# Designing a Binder for a Loop-Rich Patch on a Rhodococcus Regulator

The surface covered here is mostly loop: a stretch near the start of the target chain, a second loop in its middle, and the edge of a nearby helix. Greasy side chains sit beside exposed backbone and a few charged groups. The target is a helix-turn-helix transcriptional regulator from Rhodococcus, and the sequence shown may be only one of its domains. The binder is an 83-residue minibinder. Structures and binding outcomes alike were computed, and nothing was measured.

Target sequence: MAANPRLVDTRELAAILGVHRSTILRGRHTHPLYRKGFKLSGNNSPLKWLRADVDKYLAEQRKAAS

Starting binder: HHHHQDTPDQRRLRRPMRKLERQNLAQLRRKLRRARRRGRPEDVARAERLIARIKTAYRAAIAGKPAHDEAQRLVDEANAVLQ

Predicted structure:
Amino acid sequence: MAANPRLVDTRELAAILGVHRSTILRGRHTHPLYRKGFKLSGNNSPLKWLRADVDKYLAEQRKAAS
Amino acid sequence: HHHHQDTPDQRRLRRPMRKLERQNLAQLRRKLRRARRRGRPEDVARAERLIARIKTAYRAAIAGKPAHDEAQRLVDEANAVLQ
């Protein structure tokens, strides 16, 4: 299980969270994780997330559930 | 209202790309110190040259050039050299 820092795209994020990509896109600007997405080269480039931001969100969700 | 050299894309990308760069460089520098302690001078020299190129690639990516894939490839190579 590599801990290397990297970028995550929308498809991978959907798989990690167990949601459809449309769920991510609907909350793109309001959801606490989805709004952290950014584009590398303009409006036509894919959305990316820092893996560290995804991991932090998941850790916060696990804490809130306990 | 003078333009500094930043475009809107550069302003949006600077923070996340710098964070990604800092995380990868921190990991590589830790591995470099280990390689130095273990007497691996050729691997250290090769990794140091890769690290210089990694920084250049992240700077280009922050400037909006399509350099992220190259930066990632170089990071993967440096990690492999220092394994």

In the starting model, the binder's first helix did most of the work. Leu13, Pro16 and Met17 met the target's Phe38, with Leu40 or Leu50 alongside. Leu20 sat among the target's Pro5, Arg6, Leu7 and Leu50, while Lys19 paired with the target's Asp53. Gln23 and Asn24 touched Pro5, and Gln27 hydrogen-bonded to Asn4. From the third helix, His68 reached Leu7 and Leu40.

Each trial changed the best design so far, and a variant replaced it only if predicted to bind better.

## Trial 1: positions 20, 24 and 79

On this prediction, Leu20 to Pro, Asn24 to Thr and Asn79 to Tyr would together make binding much weaker. Leu20 had filled a pocket-like cluster of four target residues, Asn24 had touched Pro5, and Asn79 had only grazed Asn4. The variant's modelled placement was too uncertain to read new contacts. Proline tends to disrupt helices, a likely contributor, though the three mutations were not separated.

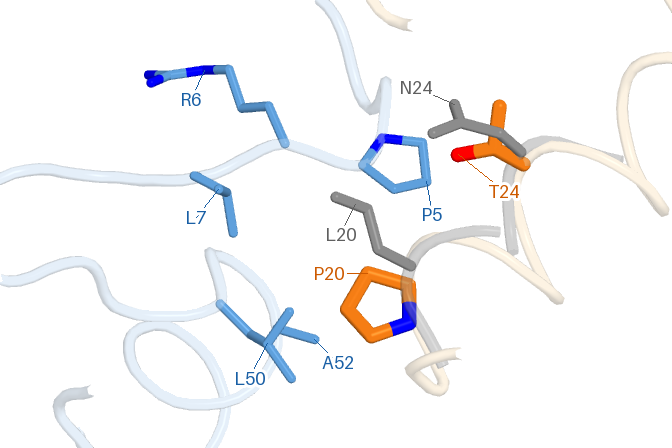
Leu20 to Pro and Asn24 to Thr near the target's Pro5, Arg6, Leu7, Leu50 and Ala52, with the old side chains gray, the new ones orange and the target's residues blue. The close-ups each come from a single predicted structure, whose polar contacts are dashed; a bond that most other predictions lack is treated as absent in the text.

## Trial 2: positions 16 and 23

Introduced into the best design so far, Pro16 to Phe and Gln23 to Asn produced a predicted loss in binding to the target. Pro16 had rested against the target's Phe38 and Leu50, and Gln23 against Pro5. Neither replacement had a reliably modelled position. Phe is much bulkier than Pro and may not have fitted, but the shorter Asn23 could also have contributed.

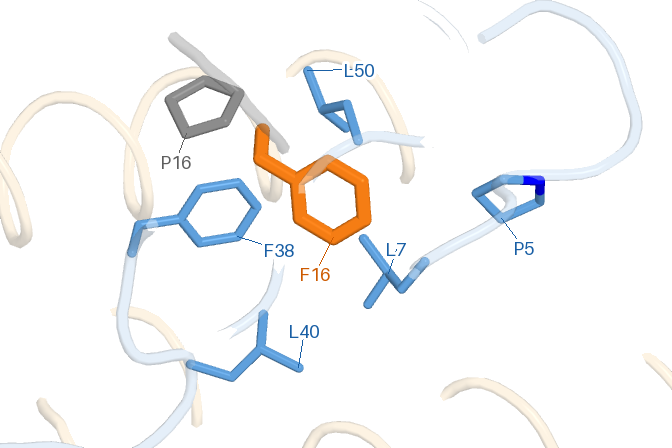
Pro16 to Phe near the target's Pro5, Leu7, Phe38, Leu40 and Leu50.

## Trial 3: positions 9, 13 and 42

Asp9 to Asn, Leu13 to Gln and Glu42 to Ala left the binder's predicted hold on the target much tighter than in the best design so far. Asp9 had only brushed Gly42; Asn9 rested on it and hydrogen-bonded to the backbone of Lys39. Gln13 kept Leu13's contact with Phe38 but gave up Leu40. Position 42 touched nothing on the target before or after. The new hydrogen bond may explain part of the gain, though the mutations came together. This variant became the best design so far.

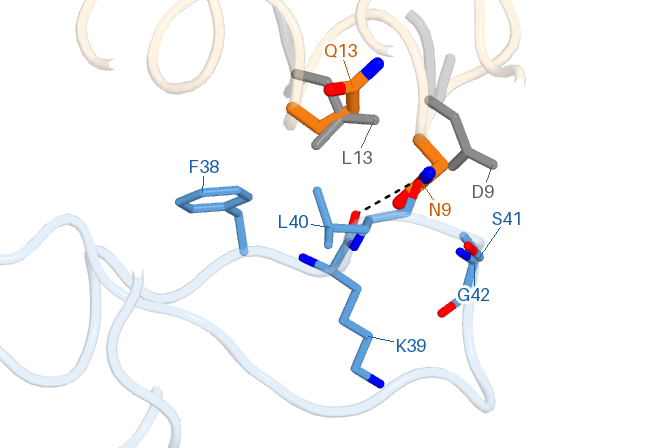
Leu13 to Gln and Asp9 to Asn near the target's Phe38, Lys39, Leu40, Ser41 and Gly42.

## Trial 4: positions 9 and 13

On this prediction, Asn9 to Asp and Gln13 to Tyr would make binding weaker. Returning Asp to position 9 removed the hydrogen bond to Lys39's backbone and the contact with Gly42. Tyr13 touched both Phe38 and Leu40, and the binder's Arg12 gained a hydrogen bond to the backbone of the target's Arg35. Those additions apparently did not make up for what position 9 lost.

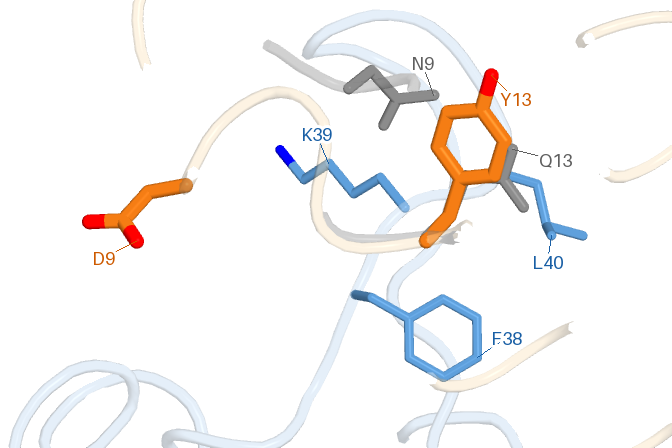
Asn9 to Asp and Gln13 to Tyr near the target's Phe38, Lys39 and Leu40, with the old binder laid onto the new pose.

## Trial 5: positions 9 and 27

Introduced into the best design so far, Asn9 to Tyr and Gln27 to His produced a predicted loss in binding to the target. Tyr9 touched Lys39, Gly42 and Asn43 and hydrogen-bonded to Asn43, but the bond to Lys39's backbone was gone. His27 kept the hydrogen bond to Asn4 and also rested on Asn4 and Pro5. More contacts did not mean a better prediction; losing the Lys39 bond may have mattered.

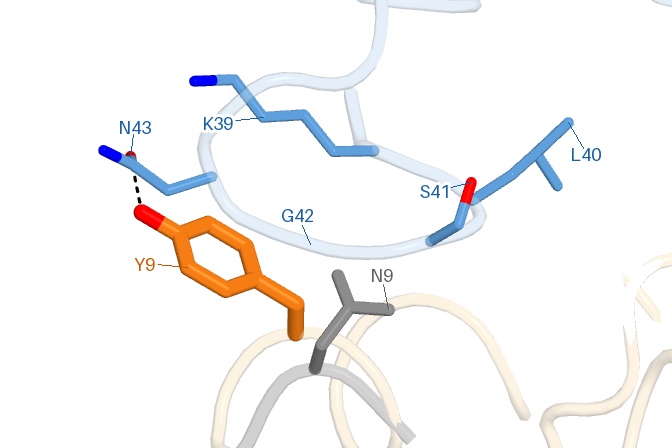
Asn9 to Tyr near the target's Lys39, Leu40, Ser41, Gly42 and Asn43.

## Trial 6: positions 12 and 16

Arg12 to Lys and Pro16 to Ile left the binder's predicted hold on the target looser than in the best design so far. Arg12 had little contact to lose. Ile16 stayed against Phe38 but left Leu50, and Lys19 lost Leu50 too. Met17 and Gln13 came away from Phe38, although Gln13 picked up Leu40 and a hydrogen bond to Lys39's backbone, and Gln27 met Pro5. Ile is greasy like Pro but differently shaped, which may have disturbed its neighbors.

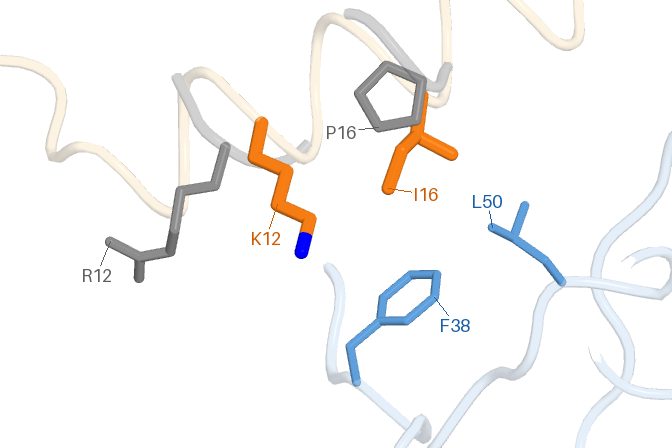
Pro16 to Ile and Arg12 to Lys near the target's Phe38 and Leu50, with the old binder laid onto the new pose.

## Trial 7: positions 16, 20 and 24

On this prediction, Pro16 to His, Leu20 to Ile and Asn24 to Glu would make binding much weaker. In the best design so far, Pro16 touched Phe38 and Leu50, Leu20 held its four-residue cluster, and Asn24 both touched Pro5 and hydrogen-bonded to its backbone. None of the replacements could be placed reliably. Polar His is probably a poorer match for Phe38 and Leu50, but the trial cannot divide the blame.

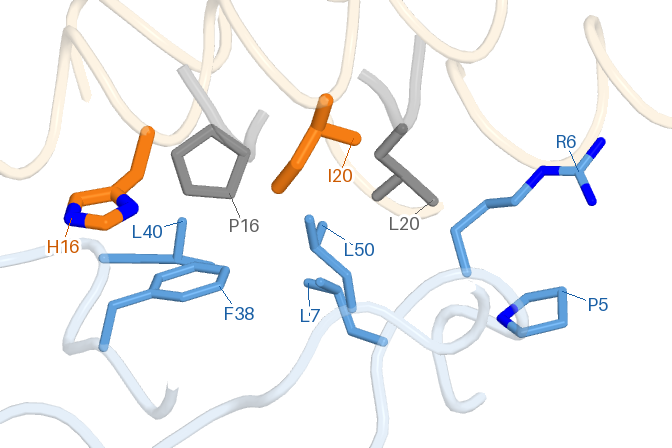
Leu20 to Ile and Pro16 to His near the target's Pro5, Arg6, Leu7, Phe38, Leu40 and Leu50.

## Trial 8: positions 19 and 24

Introduced into the best design so far, Lys19 to Arg and Asn24 to Asp produced no net change in predicted binding to the target. The binder shifted. Arg19 lost the salt bridge to Asp53 and only grazed Leu50 and Ala52, while Asp24 formed a new one with the target's Arg6. Met17 left Phe38, and Leu20 left Pro5 and Leu7, though its backbone hydrogen-bonded to Arg6. Arg12 bonded to the target's His29 but sat near the like-charged Arg28. Gains and losses may have balanced. The earlier design was kept.

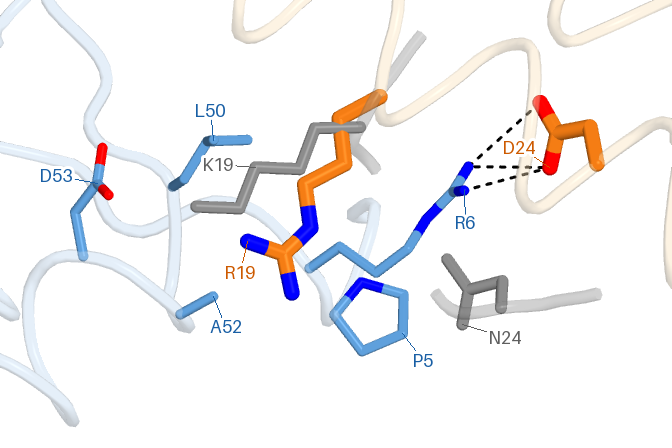
Lys19 to Arg and Asn24 to Asp near the target's Pro5, Arg6, Leu50, Ala52 and Asp53.

## Trial 9: positions 21 and 58

Glu21 to Lys and Tyr58 to Phe left the binder's predicted hold on the target tighter than in the best design so far. Glu21 lies on the first helix and Tyr58 on the second, and neither position had a steady target contact before or after. The contacts therefore do not explain the gain, nor show which mutation mattered. Both were carried forward in the new best design so far.

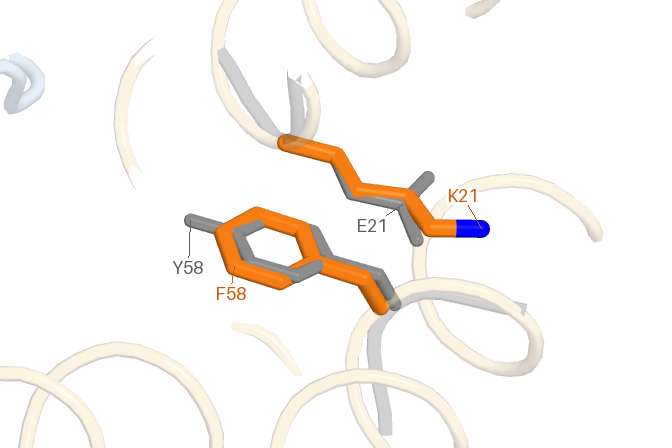
Glu21 to Lys and Tyr58 to Phe, with no target residue close enough to be drawn.

## Trial 10: positions 16, 27 and 72

On this prediction, Pro16 to Arg, Gln27 to Glu and Gln72 to Arg would make binding much weaker. Pro16 had its place on Phe38 and Leu50, Gln27 its hydrogen bond to Asn4, and Gln72, on the third helix, only a light touch on Pro5 and Arg6. The new interface was not reliably modelled. A charged Arg16 facing two greasy residues is one plausible problem.

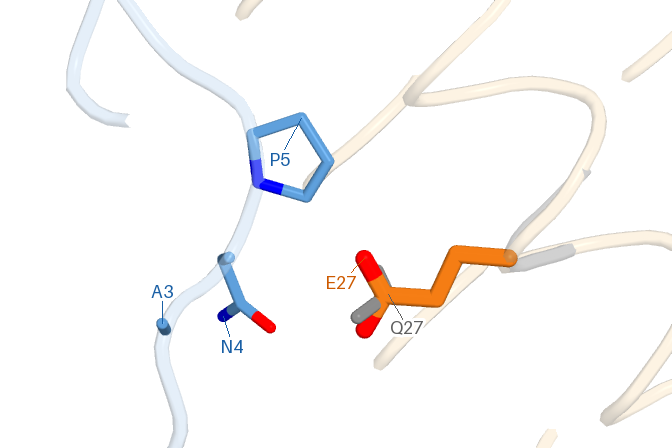
Gln27 to Glu near the target's Ala3, Asn4 and Pro5, with the variant laid onto the earlier design's pose.

## Trial 11: positions 13 and 68

Introduced into the best design so far, Gln13 to Arg and His68 to Ile produced a large predicted loss in binding to the target. Arg13 still touched Phe38, but Ile68 kept Leu40 and lost Leu7. Elsewhere, Asn9 left Gly42 and Asn24 lost its hydrogen bond to Pro5's backbone. The binder's Arg12 also came near the target's Arg28, where like charges may have added to the cost.

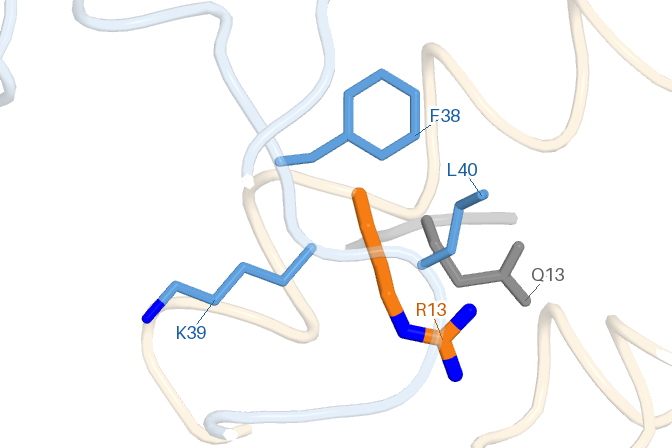
Gln13 to Arg near the target's Phe38, Lys39 and Leu40.

## Trial 12: positions 12 and 13

Arg12 to Lys and Gln13 to Asp left the binder's predicted hold on the target much looser than in the best design so far. Arg12 had no steady target contact, whereas Gln13 lay against Phe38. The variant's placement was too uncertain to compare contacts. A charged Asp is probably a poor partner for aromatic Phe38, though the pair was tested together.

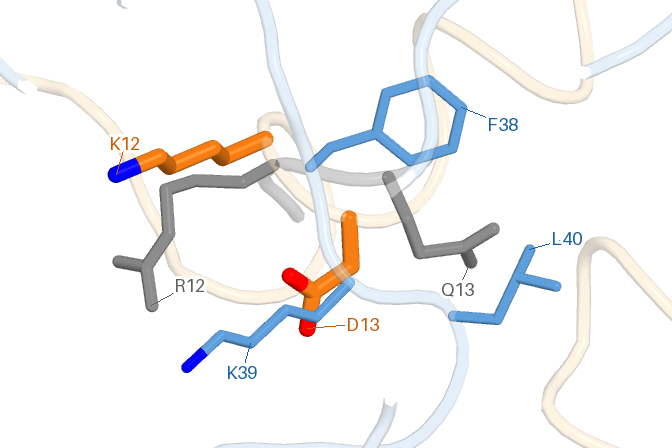
Gln13 to Asp and Arg12 to Lys near the target's Phe38, Lys39 and Leu40, with the variant laid onto the earlier design's pose.

## Trial 13: positions 17, 19 and 20

On this prediction, Met17 to Lys, Lys19 to Arg and Leu20 to Arg would make binding much weaker. Met17 had covered Phe38 and Leu40, Leu20 its usual cluster, and Lys19 had joined Leu50 and Asp53. No dependable new arrangement emerged. Putting charge in place of two greasy side chains likely hurt.

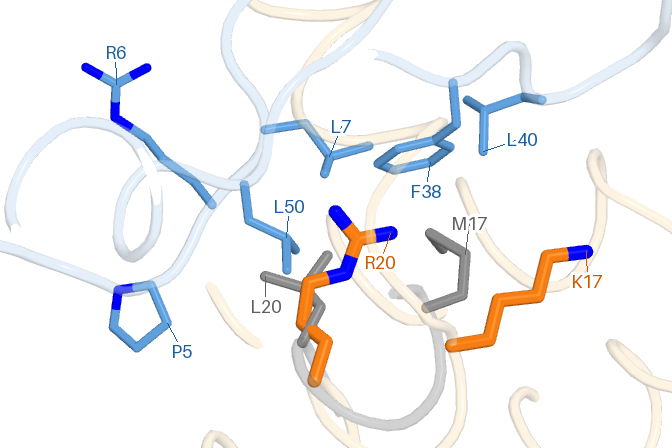
Leu20 to Arg and Met17 to Lys near the target's Pro5, Arg6, Leu7, Phe38, Leu40 and Leu50, with the variant laid onto the earlier design's pose.

## Trial 14: positions 23, 24 and 27

Introduced into the best design so far, Gln23 to Leu, Asn24 to Asp and Gln27 to Val produced a large predicted loss in binding to the target. These three had held the loop through Pro5, its backbone and Asn4. Their replacements had no reliable position. Val's side chain cannot hydrogen-bond to Asn4 as Gln27 did, one possible cause among three mutations.

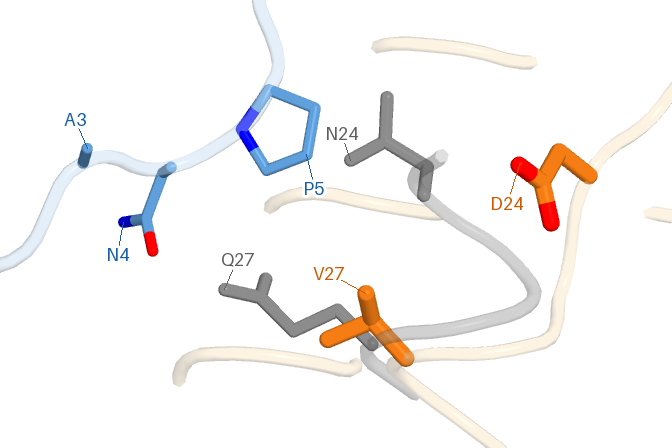
Gln27 to Val and Asn24 to Asp near the target's Ala3, Asn4 and Pro5, with the variant laid onto the earlier design's pose.

## Trial 15: positions 9, 20 and 72

Asn9 to Leu, Leu20 to Tyr and Gln72 to Trp left the binder's predicted hold on the target much looser than in the best design so far. Asn9 had bonded to Lys39's backbone and touched Lys39 and Gly42; Leu20 had its greasy cluster; Gln72 had scarcely any contact. The new contacts could not be read with confidence. Leu9 cannot replace that side-chain hydrogen bond, and this may be part of the loss.

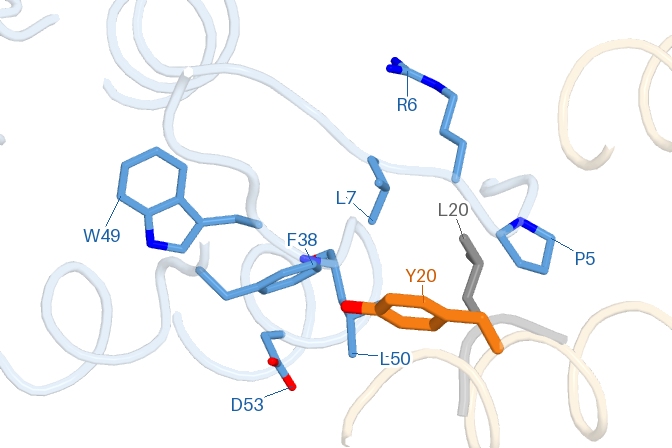
Leu20 to Tyr near the target's Pro5, Arg6, Leu7, Phe38, Trp49, Leu50 and Asp53, with the variant laid onto the earlier design's pose.

## Trial 16: positions 9, 17 and 20

On this prediction, Asn9 to Ile, Met17 to Ile and Leu20 to Asp would make binding much weaker. The three original residues spanned the site, from Lys39 and Gly42 through Phe38 and Leu40 to Leu7 and Leu50. The variant gave no trustworthy interface. Asp20 would bring charge to a largely greasy cluster, a probable but unisolated cause.

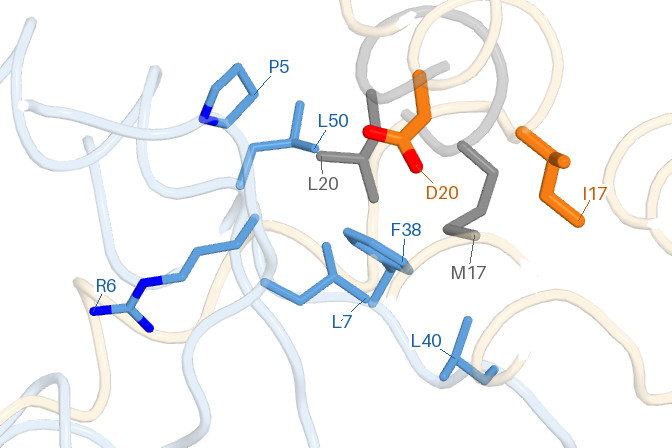
Leu20 to Asp and Met17 to Ile near the target's Pro5, Arg6, Leu7, Phe38, Leu40 and Leu50, with the variant laid onto the earlier design's pose.

## Trial 17: positions 17 and 24

Introduced into the best design so far, Met17 to Phe and Asn24 to Leu produced a large predicted loss in binding to the target. Met17 had lain against Phe38 and Leu40, and Asn24 had bonded to Pro5's backbone. Neither new side chain was placed reliably. Leu24 could not restore that side-chain hydrogen bond, while Phe17 may have been too rigid or bulky.

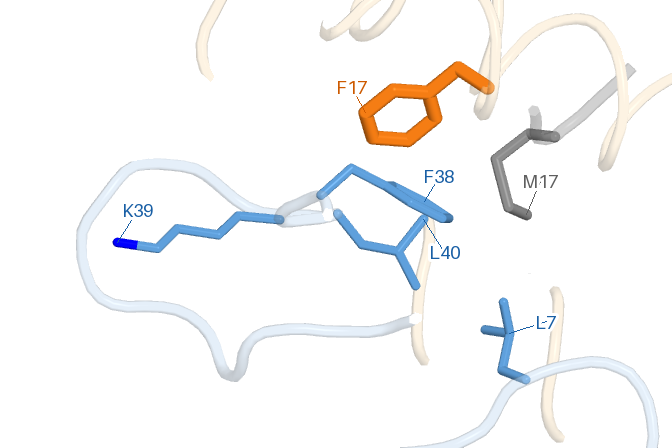
Met17 to Phe near the target's Leu7, Phe38, Lys39 and Leu40.

## Trial 18: positions 9 and 20

Asn9 to His and Leu20 to Ile left the binder's predicted hold on the target much looser than in the best design so far. Asn9's bond to Lys39's backbone and Leu20's contacts with Pro5, Arg6, Leu7 and Leu50 were both at stake, and the new pose was unreliable. Ile is as greasy as Leu but branches differently, so shape may matter at position 20.

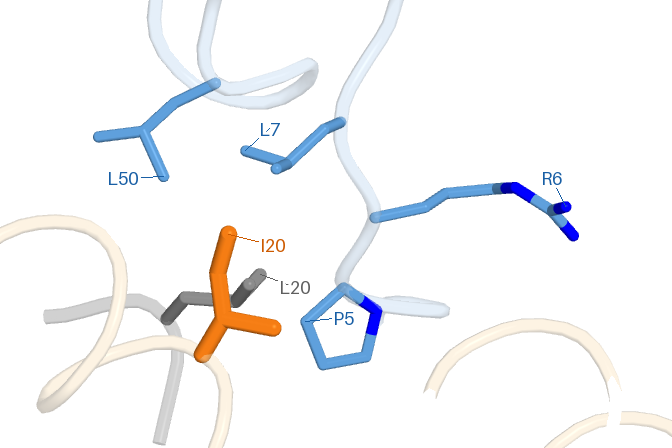
Leu20 to Ile near the target's Pro5, Arg6, Leu7 and Leu50.

## The design that came out ahead

The overall best was the variant from trial 9, predicted to bind much better than the starting design. It carries Asn9, Gln13, Lys21, Ala42 and Phe58.

Final binder: HHHHQDTPNQRRQRRPMRKLKRQNLAQLRRKLRRARRRGRPADVARAERLIARIKTAFRAAIAGKPAHDEAQRLVDEANAVLQ

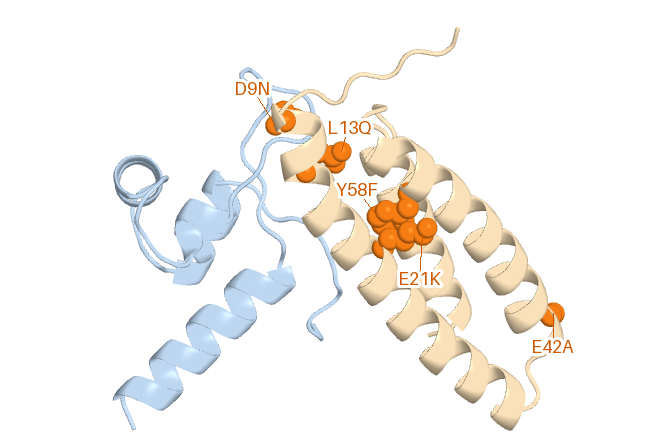
The whole final complex, with the target pale blue, the binder pale orange and the side chains that differ from the start shown as orange spheres.

## What this target wants from a binder

The predictions favor a first helix that sets greasy side chains against the target's greasy patches and polar ones against its loops. Leu20 is the central anchor: every variant that replaced it was predicted much weaker, even with Ile, though always alongside other mutations. Met17 suits Phe38 and Leu40, and Pro16 suits Phe38 and Leu50; bulky, polar or charged replacements in these places are best avoided.

At position 9, a small polar Asn that can bond to Lys39's backbone is favored over Asp, Tyr, His or a greasy residue. Gln13 is a sensible choice beside Phe38, although its own share of the gain was never isolated. Asn24 and Gln27 appear to suit the Pro5 and Asn4 loop, with Gln23 and His68 as supporting contacts. Asp24 remains uncertain, having been neutral in one combination and part of a large loss in another. Lys19 can pair with Asp53, but swapping it for Arg once made no net difference.

Finally, Lys21 and Phe58 are worth keeping on the prediction alone, since their contacts offer no explanation.